# Designing a nanobody against a DUF7848 protein

The target is a DUF7848 domain-containing protein from Streptomycetaceae. The site covers one face of a helix, a neighbouring loop and a strand.

Target sequence: MTTDKQGSGPVYEAECTTCGESSDAAESKDEPELWCLRHAGALGHTGFRGVTTAFFRATLVNARSGGADS

Starting nanobody: QVQLQESGGGLVQAGGSLRLSCAKSGRTLIPIMEGWFRQAPGKEREFVAAIRWENDTRNYADSVKGRFTILRDKGMNTAYLQMNSLEPEDTAVYYCAALVQDPETGEPEIFWGQGTQVTVSS

A model of the two together, with the target as the first chain:
Amino acid sequence: MTTDKQGSGPVYEAECTTCGESSDAAESKDEPELWCLRHAGALGHTGFRGVTTAFFRATLVNARSGGADS
Amino acid sequence: QVQLQESGGGLVQAGGSLRLSCAKSGRTLIPIMEGWFRQAPGKEREFVAAIRWENDTRNYADSVKGRFTILRDKGMNTAYLQMNSLEPEDTAVYYCAALVQDPETGEPEIFWGQGTQVTVSS
């Protein structure tokens, strides 16, 4: 996974709730959702969990001074 | 409950065509992806085709590329598998499947049809 486009969006995975296997991470839901369909066809498992990993950056600012508005 | 029912199977001569359809009934959920699988006697179930509801992106098994087309009818919320240039090795039970999203939980879930027989005679 390259990091030179960080902040371009989250990555998506799917996990089978029957066996615990996961799809590869992808920048859209297309590949993980196709993986679910193929996994179900191969193994007969039908329940899945969608996993979205978002990346955040925190910048420290003077948060106490900024809390004057409600 | 979501129930899927395939139709359109039957006996056809090699080189012929069939169109399968997949009807959904019961609770209607938002489809994410619909697909077709097949299983011949003594073989593992194999992927045939899938179409993504949102943008009509299609995926095909290499063995059917150029011969099969997955289509959908947006008005009927129904997927079809157009099978042309059928060969005897296409003989199988064909299953439709739908990946749907539960509107309350957001979890994806897959529902299967019961299958329709396609037999291609030489």
């Amino acid at each position: 996974m390259t990091t030179d486009k960080q902040g371009s969006g989250p990555v998506y995975e799917a996990e089978c709730t029957t066996c615990g296997e996961s799809s590869d991470a992808a920048e859209s839901k297309d590949e993980p959702e196709l993986w679910c369909l193929r996994h179900a066809g191969a193994l007969g498992h039908t329940g899945f969990r969608g996993v979205t990993t978002a990346f955040f950056r925190a910048t420290l600012v003077n948060a106490r001074s900024g809390g004057a508005d409600s | 409950q979501v129930q899927l029912q395939e139709s359109g199977g039957g006996l056809v001569q090699a080189g012929g065509s069939l169109r399968l359809s997949c009807a959904k009934s019961g609770r209607t959920l938002i489809p994410i992806m619909e697909g077709w699988f097949r299983q011949a006697p003594g073989k593992e179930r194999e992927f045939v085709a899938a179409i993504r509801w949102e943008n009509d992106t299609r995926n095909y098994a290499d063995s059917v590329k150029g011969r099969f087309t997955i289509l959908r009818d947006k008005g009927m919320n129904t997927a079809y598998l157009q099978m042309n240039s059928l060969e005897p090795e296409d003989t199988a039970v064909y299953y439709c499947a739908a990946l749907v999203q539960d509107p309350e939980t957001g979890e994806p879930e897959i529902f299967w049809g019961q299958g329709t027989q396609v037999t291609v005679s030489s």

Every structure and outcome here is a computed estimate, plausible but never measured. Each mutant is compared with the baseline, the best design so far. Numbering is sequential along each chain, with no antibody scheme, and mutations are always in the binder.

## 1. N55R and A97Y

Q: N55 in CDR2 grazes target D30, and A97 in CDR3 grazes target L37. What do N55R and A97Y do?

A: The mutant scores level with the baseline and is set aside. R55 forms a salt bridge with target D30, and Y97 meets target L37 and G41. Binder W112 trades target A40 and G41 for T46, perhaps cancelling those gains.

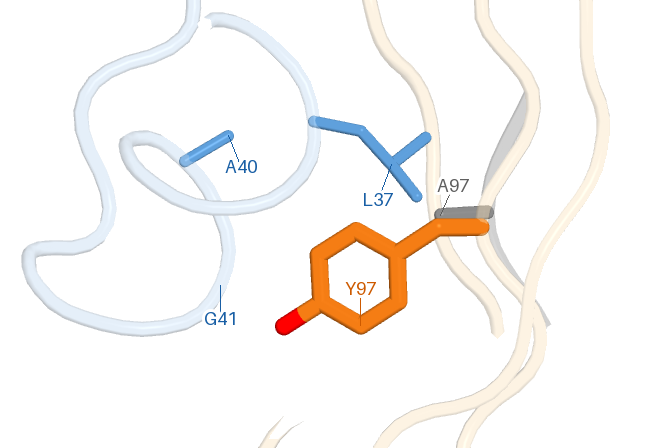
A97Y, with the old side chain gray, the new one orange, and target L37, A40 and G41 blue. The close-ups each come from a single predicted structure, whose polar contacts are dashed; a bond that most other predictions lack is treated as absent in the text.

## 2. G35N and E109R

Q: G35 in CDR1 brushes target L37, and E109 in CDR3 brushes target T46. How do G35N and E109R fare?

A: They score below the baseline, with no reliable pose. Crowding at binder position 35 or the charge reversal could be responsible.

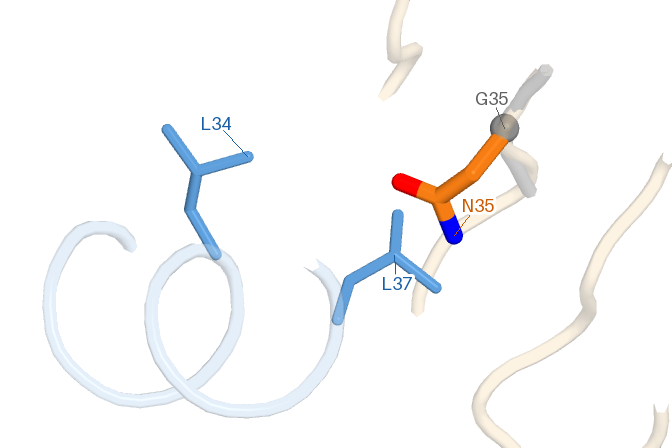
G35N overlaid on the baseline pose, beside target L34 and L37.

## 3. G35R and I110L

Q: G35 lies near target L37, while I110 in CDR3 nestles against target C36, L37, A40 and F48. What about G35R with I110L?

A: This pair scores below the baseline. Its placement is uncertain, but arginine's bulk or leucine's different branching may fit poorly around target L37.

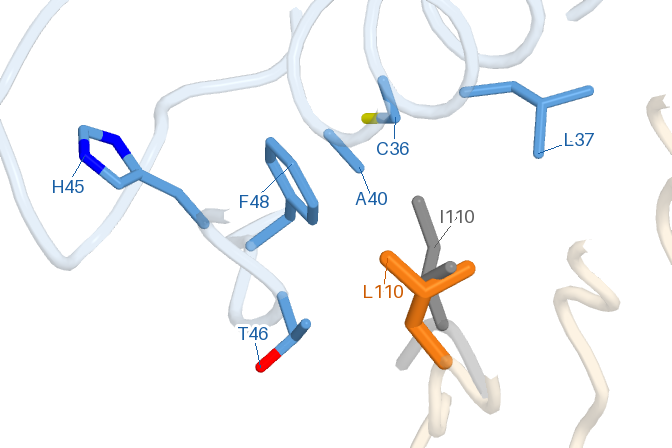
I110L overlaid on the baseline pose, among target C36, L37, A40 and F48.

## 4. G35V and P108Q

Q: G35 skims target L37, and P108 in CDR3 rests on target F48. What follows from G35V and P108Q?

A: The result scores below the baseline, without a dependable pose. Binder position 35 may lack room for a side chain, though it has not been changed alone.

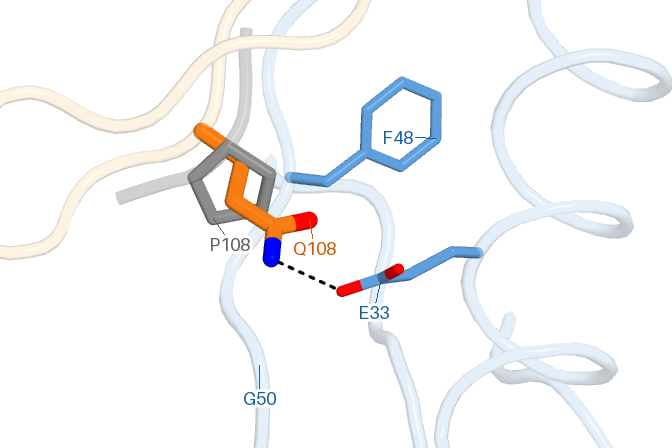
P108Q with target E33, F48 and G50.

## 5. I32L and N55S

Q: I32 in CDR1 leans on target E33, and N55 grazes target D30. Do I32L and N55S matter?

A: The mutant scores above the baseline, and both mutations carry forward. L32 and S55 touch the same target residues as before, so their contacts do not explain the gain.

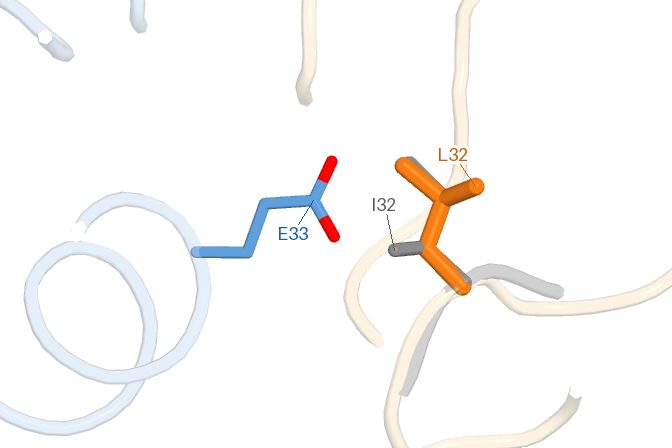
I32L beside target E33.

## 6. N59D, E107P, P108V and I110L

Q: N59 in CDR2 touches target L34. In CDR3, E107 contacts target R49 and G50, while P108 and I110 make backbone hydrogen bonds to target F48 and T46. What happens with N59D, E107P, P108V and I110L?

A: Together they score below the baseline, and the pose is unresolved. CDR3 pairs with the target's backbone here, an arrangement that a shifted proline might distort.

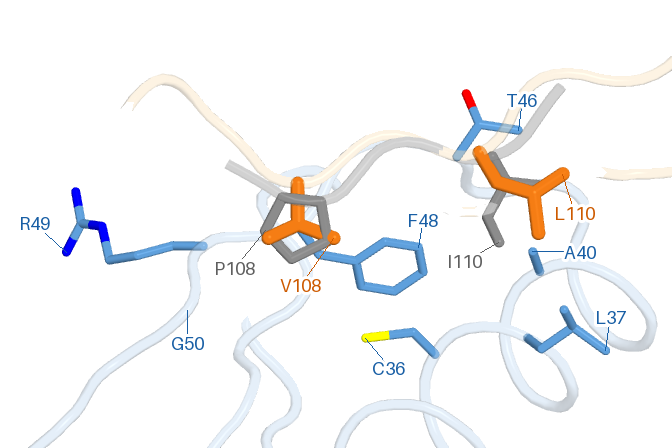
I110L and P108V with target L37, T46, F48 and R49.

## 7. R52L, S55R, L99M and E107D

Q: R52 in CDR2 forms salt bridges with target D30 and E33, with binder S55 nearby. L99 in CDR3 touches target E33 and C36, and E107 meets target R49. How do R52L, S55R, L99M and E107D perform?

A: They score below the baseline. With four mutations and no trustworthy pose, the cause stays open.

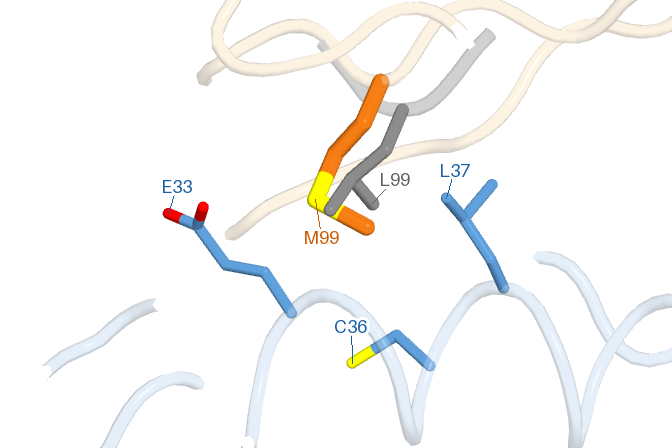
L99M with target E33, C36 and L37.

## 8. L99H and E107D

Q: L99 sits against target E33 and C36, and E107 reaches target R49 and G50. What do L99H and E107D bring?

A: The mutant scores far below the baseline and cannot be placed reliably. Polar histidine may suit the helix poorly, or the shorter aspartate may lose glutamate's reach.

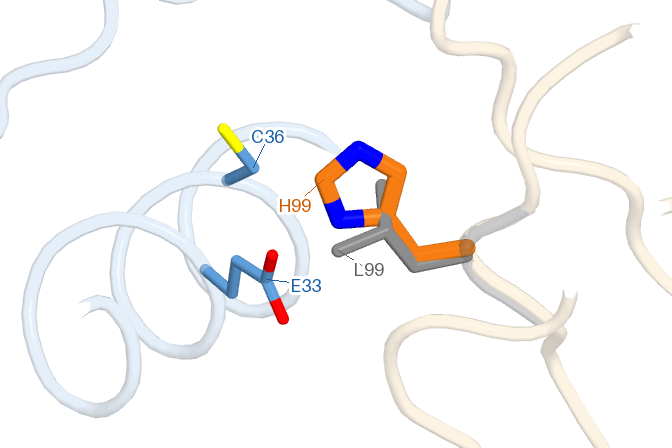
L99H beside target E33 and C36.

## 9. E34Y, G35F, R52L and L99R

Q: Binder E34 and G35 skim target L37, R52 pairs with target D30 and E33, and L99 touches target E33 and C36. What comes of E34Y, G35F, R52L and L99R?

A: This set scores far below the baseline, with no settled pose. Two added rings and a charge may be hard to accommodate against the helix.

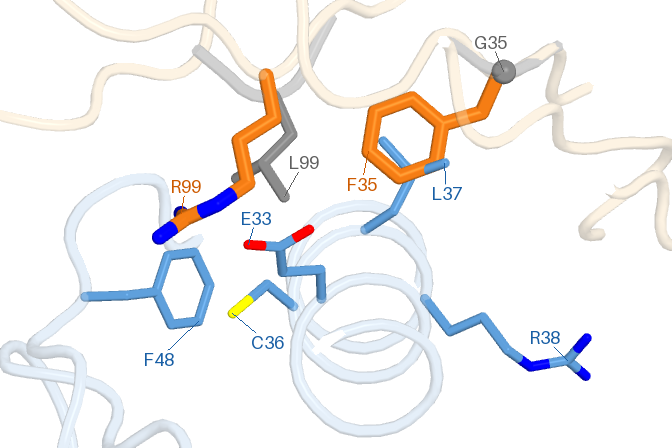
L99R and G35F overlaid on the baseline pose, near target E33, C36 and L37.

## 10. L32D, A50W, N59Q and E107L

Q: L32 contacts target E33, A50 in CDR2 grazes target L34 and L37, N59 meets target L34, and E107 meets target R49. What about L32D, A50W, N59Q and E107L?

A: The combination scores far below the baseline, and its pose is uncertain. Aspartate could repel target E33, and tryptophan could crowd the helix.

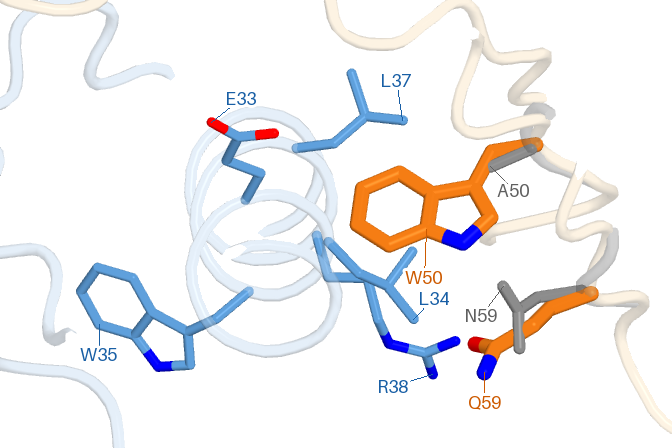
A50W and N59Q overlaid on the baseline pose, near target L34, L37 and R38.

## 11. L99H

Q: L99 lies against target E33 and C36. What does L99H do alone?

A: It scores far below the baseline, leaving no reliable pose. This mutation could therefore account for mutant 8 by itself. Leucine probably supplies a nonpolar fit that histidine's flat, polar ring cannot match.

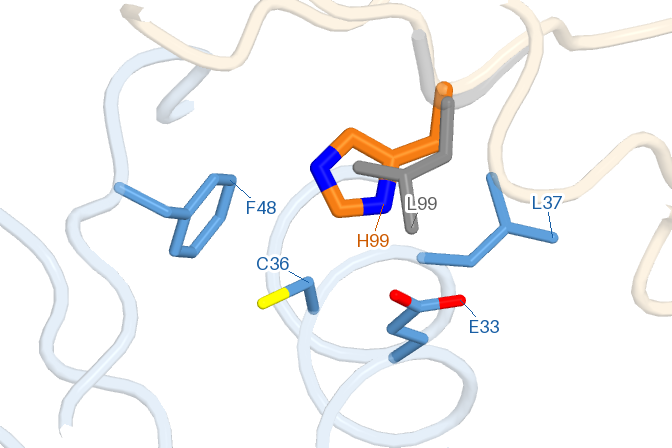
L99H with target E33, C36, L37 and F48.

## 12. P108S

Q: P108 touches target F48 and R49, with a backbone hydrogen bond to the former. How does P108S fare?

A: It scores far above the baseline and is kept. S108 retains the backbone bond with less packing, and binder F37 loses target R38. Meanwhile E107 gains a salt bridge to target R49, S55 a hydrogen bond to target D30, and R52 packing against target E33. Replacing the rigid ring with a small residue may let CDR3 settle along the strand.

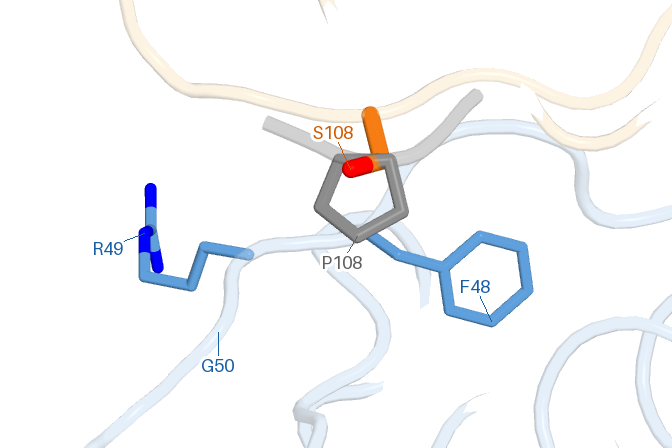
P108S beside target F48, R49 and G50.

## 13. N59R

Q: N59 rests on target L34. Does N59R change anything?

A: The mutant scores about even with the baseline, which stays. R59 touches the same leucine, and its charge apparently finds no partner.

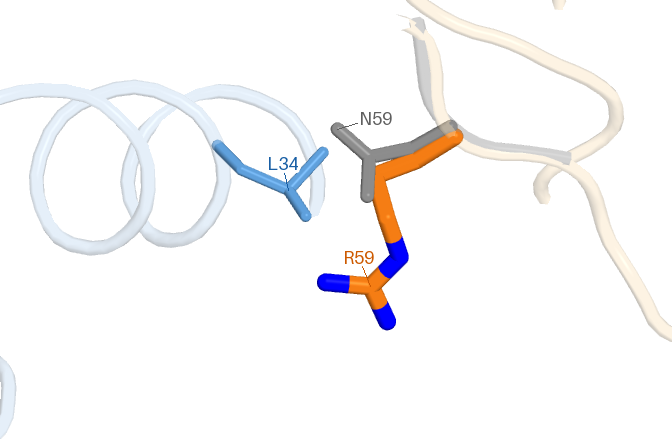
N59R beside target L34.

## 14. R52S, T57S, E107L and I110V

Q: R52 forms salt bridges with target D30 and E33, as E107 does with target R49. T57 in CDR2 hydrogen-bonds to target D30, and I110 contacts target L37, A40, T46 and F48. What happens with R52S, T57S, E107L and I110V?

A: The mutant scores above the baseline and replaces it. S52 hydrogen-bonds to target D30, which S57 only brushes, and L107 lies against target R49. V110 keeps the nonpolar contacts and the backbone bond to target T46. No single mutation can take credit, but those salt bridges appear dispensable in this combination.

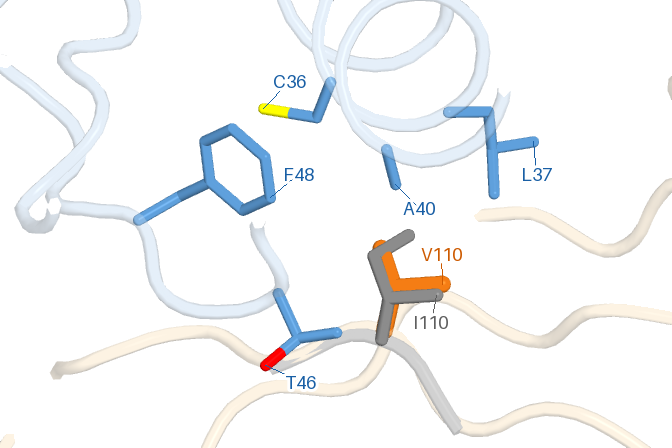
I110V among target L37, A40, T46 and F48.

## 15. M33K, E34L, S55R and V110D

Q: In CDR1, M33 covers target E33, L34 and L37, and binder E34 grazes the last. S55 bonds to target D30, and V110 contacts target L37, A40 and F48. How do M33K, E34L, S55R and V110D do?

A: They score far below the baseline, although K33 and R55 both form salt bridges with target D30. D110 keeps its backbone bond but loses target F48, and binder L32, F37 and S52 each lose a contact. Burying charges against target L37 probably costs more than the bridges return.

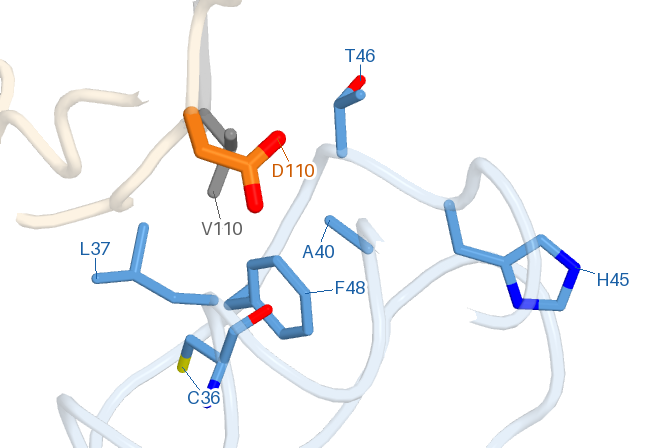
V110D among target L37, A40, T46 and F48.

## 16. E109N

Q: E109 leans on target T46. What is the effect of E109N?

A: It scores on a par with the baseline and is not kept. N109 only skims target T46 and G47, and S108 loses packing against target F48, suggesting that these contacts contribute little.

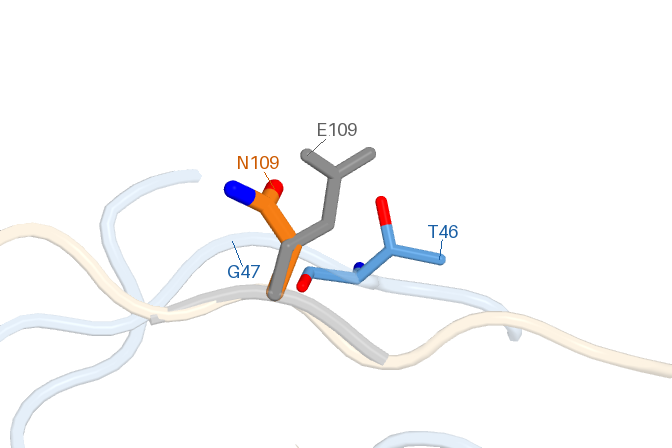
E109N beside target T46 and G47.

## 17. I30R and E109N

Q: I30 in CDR1 has no consistent target contact, and E109 touches target T46. What about I30R with E109N?

A: The pair scores level with the baseline, which stands. N109 behaves as before. R30 approaches the likewise positive target K29, perhaps with enough water around to soften the repulsion.

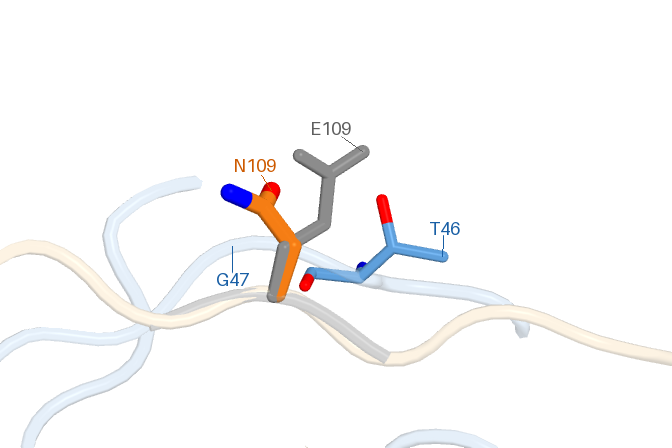
E109N with target T46 and G47.

## What this target wants

The best design is mutant 14, which scores far above the start and has a confidently predicted interface. It carries I32L, R52S, N55S, T57S, E107L, P108S and I110V.

Final sequence: QVQLQESGGGLVQAGGSLRLSCAKSGRTLIPLMEGWFRQAPGKEREFVAAISWESDSRNYADSVKGRFTILRDKGMNTAYLQMNSLEPEDTAVYYCAALVQDPETGLSEVFWGQGTQVTVSS

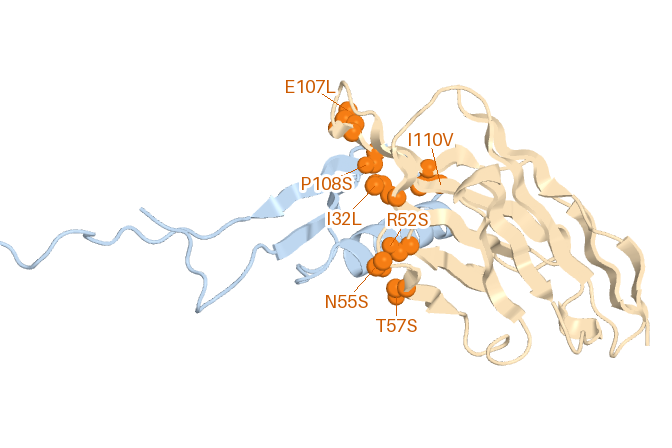
The final complex, with the target pale blue, the binder pale orange and the mutated side chains as orange spheres.

The predictions favor nonpolar cover for the helix around target L37, supplied by binder M33, L99 and V110 and the framework aromatics F37, F47 and W112. Leucine at binder position 99 has the most direct support, while the aromatics remain untested.

Along the strand, they favor serine at binder position 108 and valine or isoleucine at 110, with backbone hydrogen bonds to target F48 and T46. Near target D30, small hydrogen-bonding side chains at binder positions 52 and 55 appear sufficient.

The predictions disfavor histidine at binder position 99. Less certainly, since those mutations come in groups, they also disfavor bulk at 35 and 50 and charge at 33 and 110. Extra salt bridges are no guarantee of stronger predicted binding.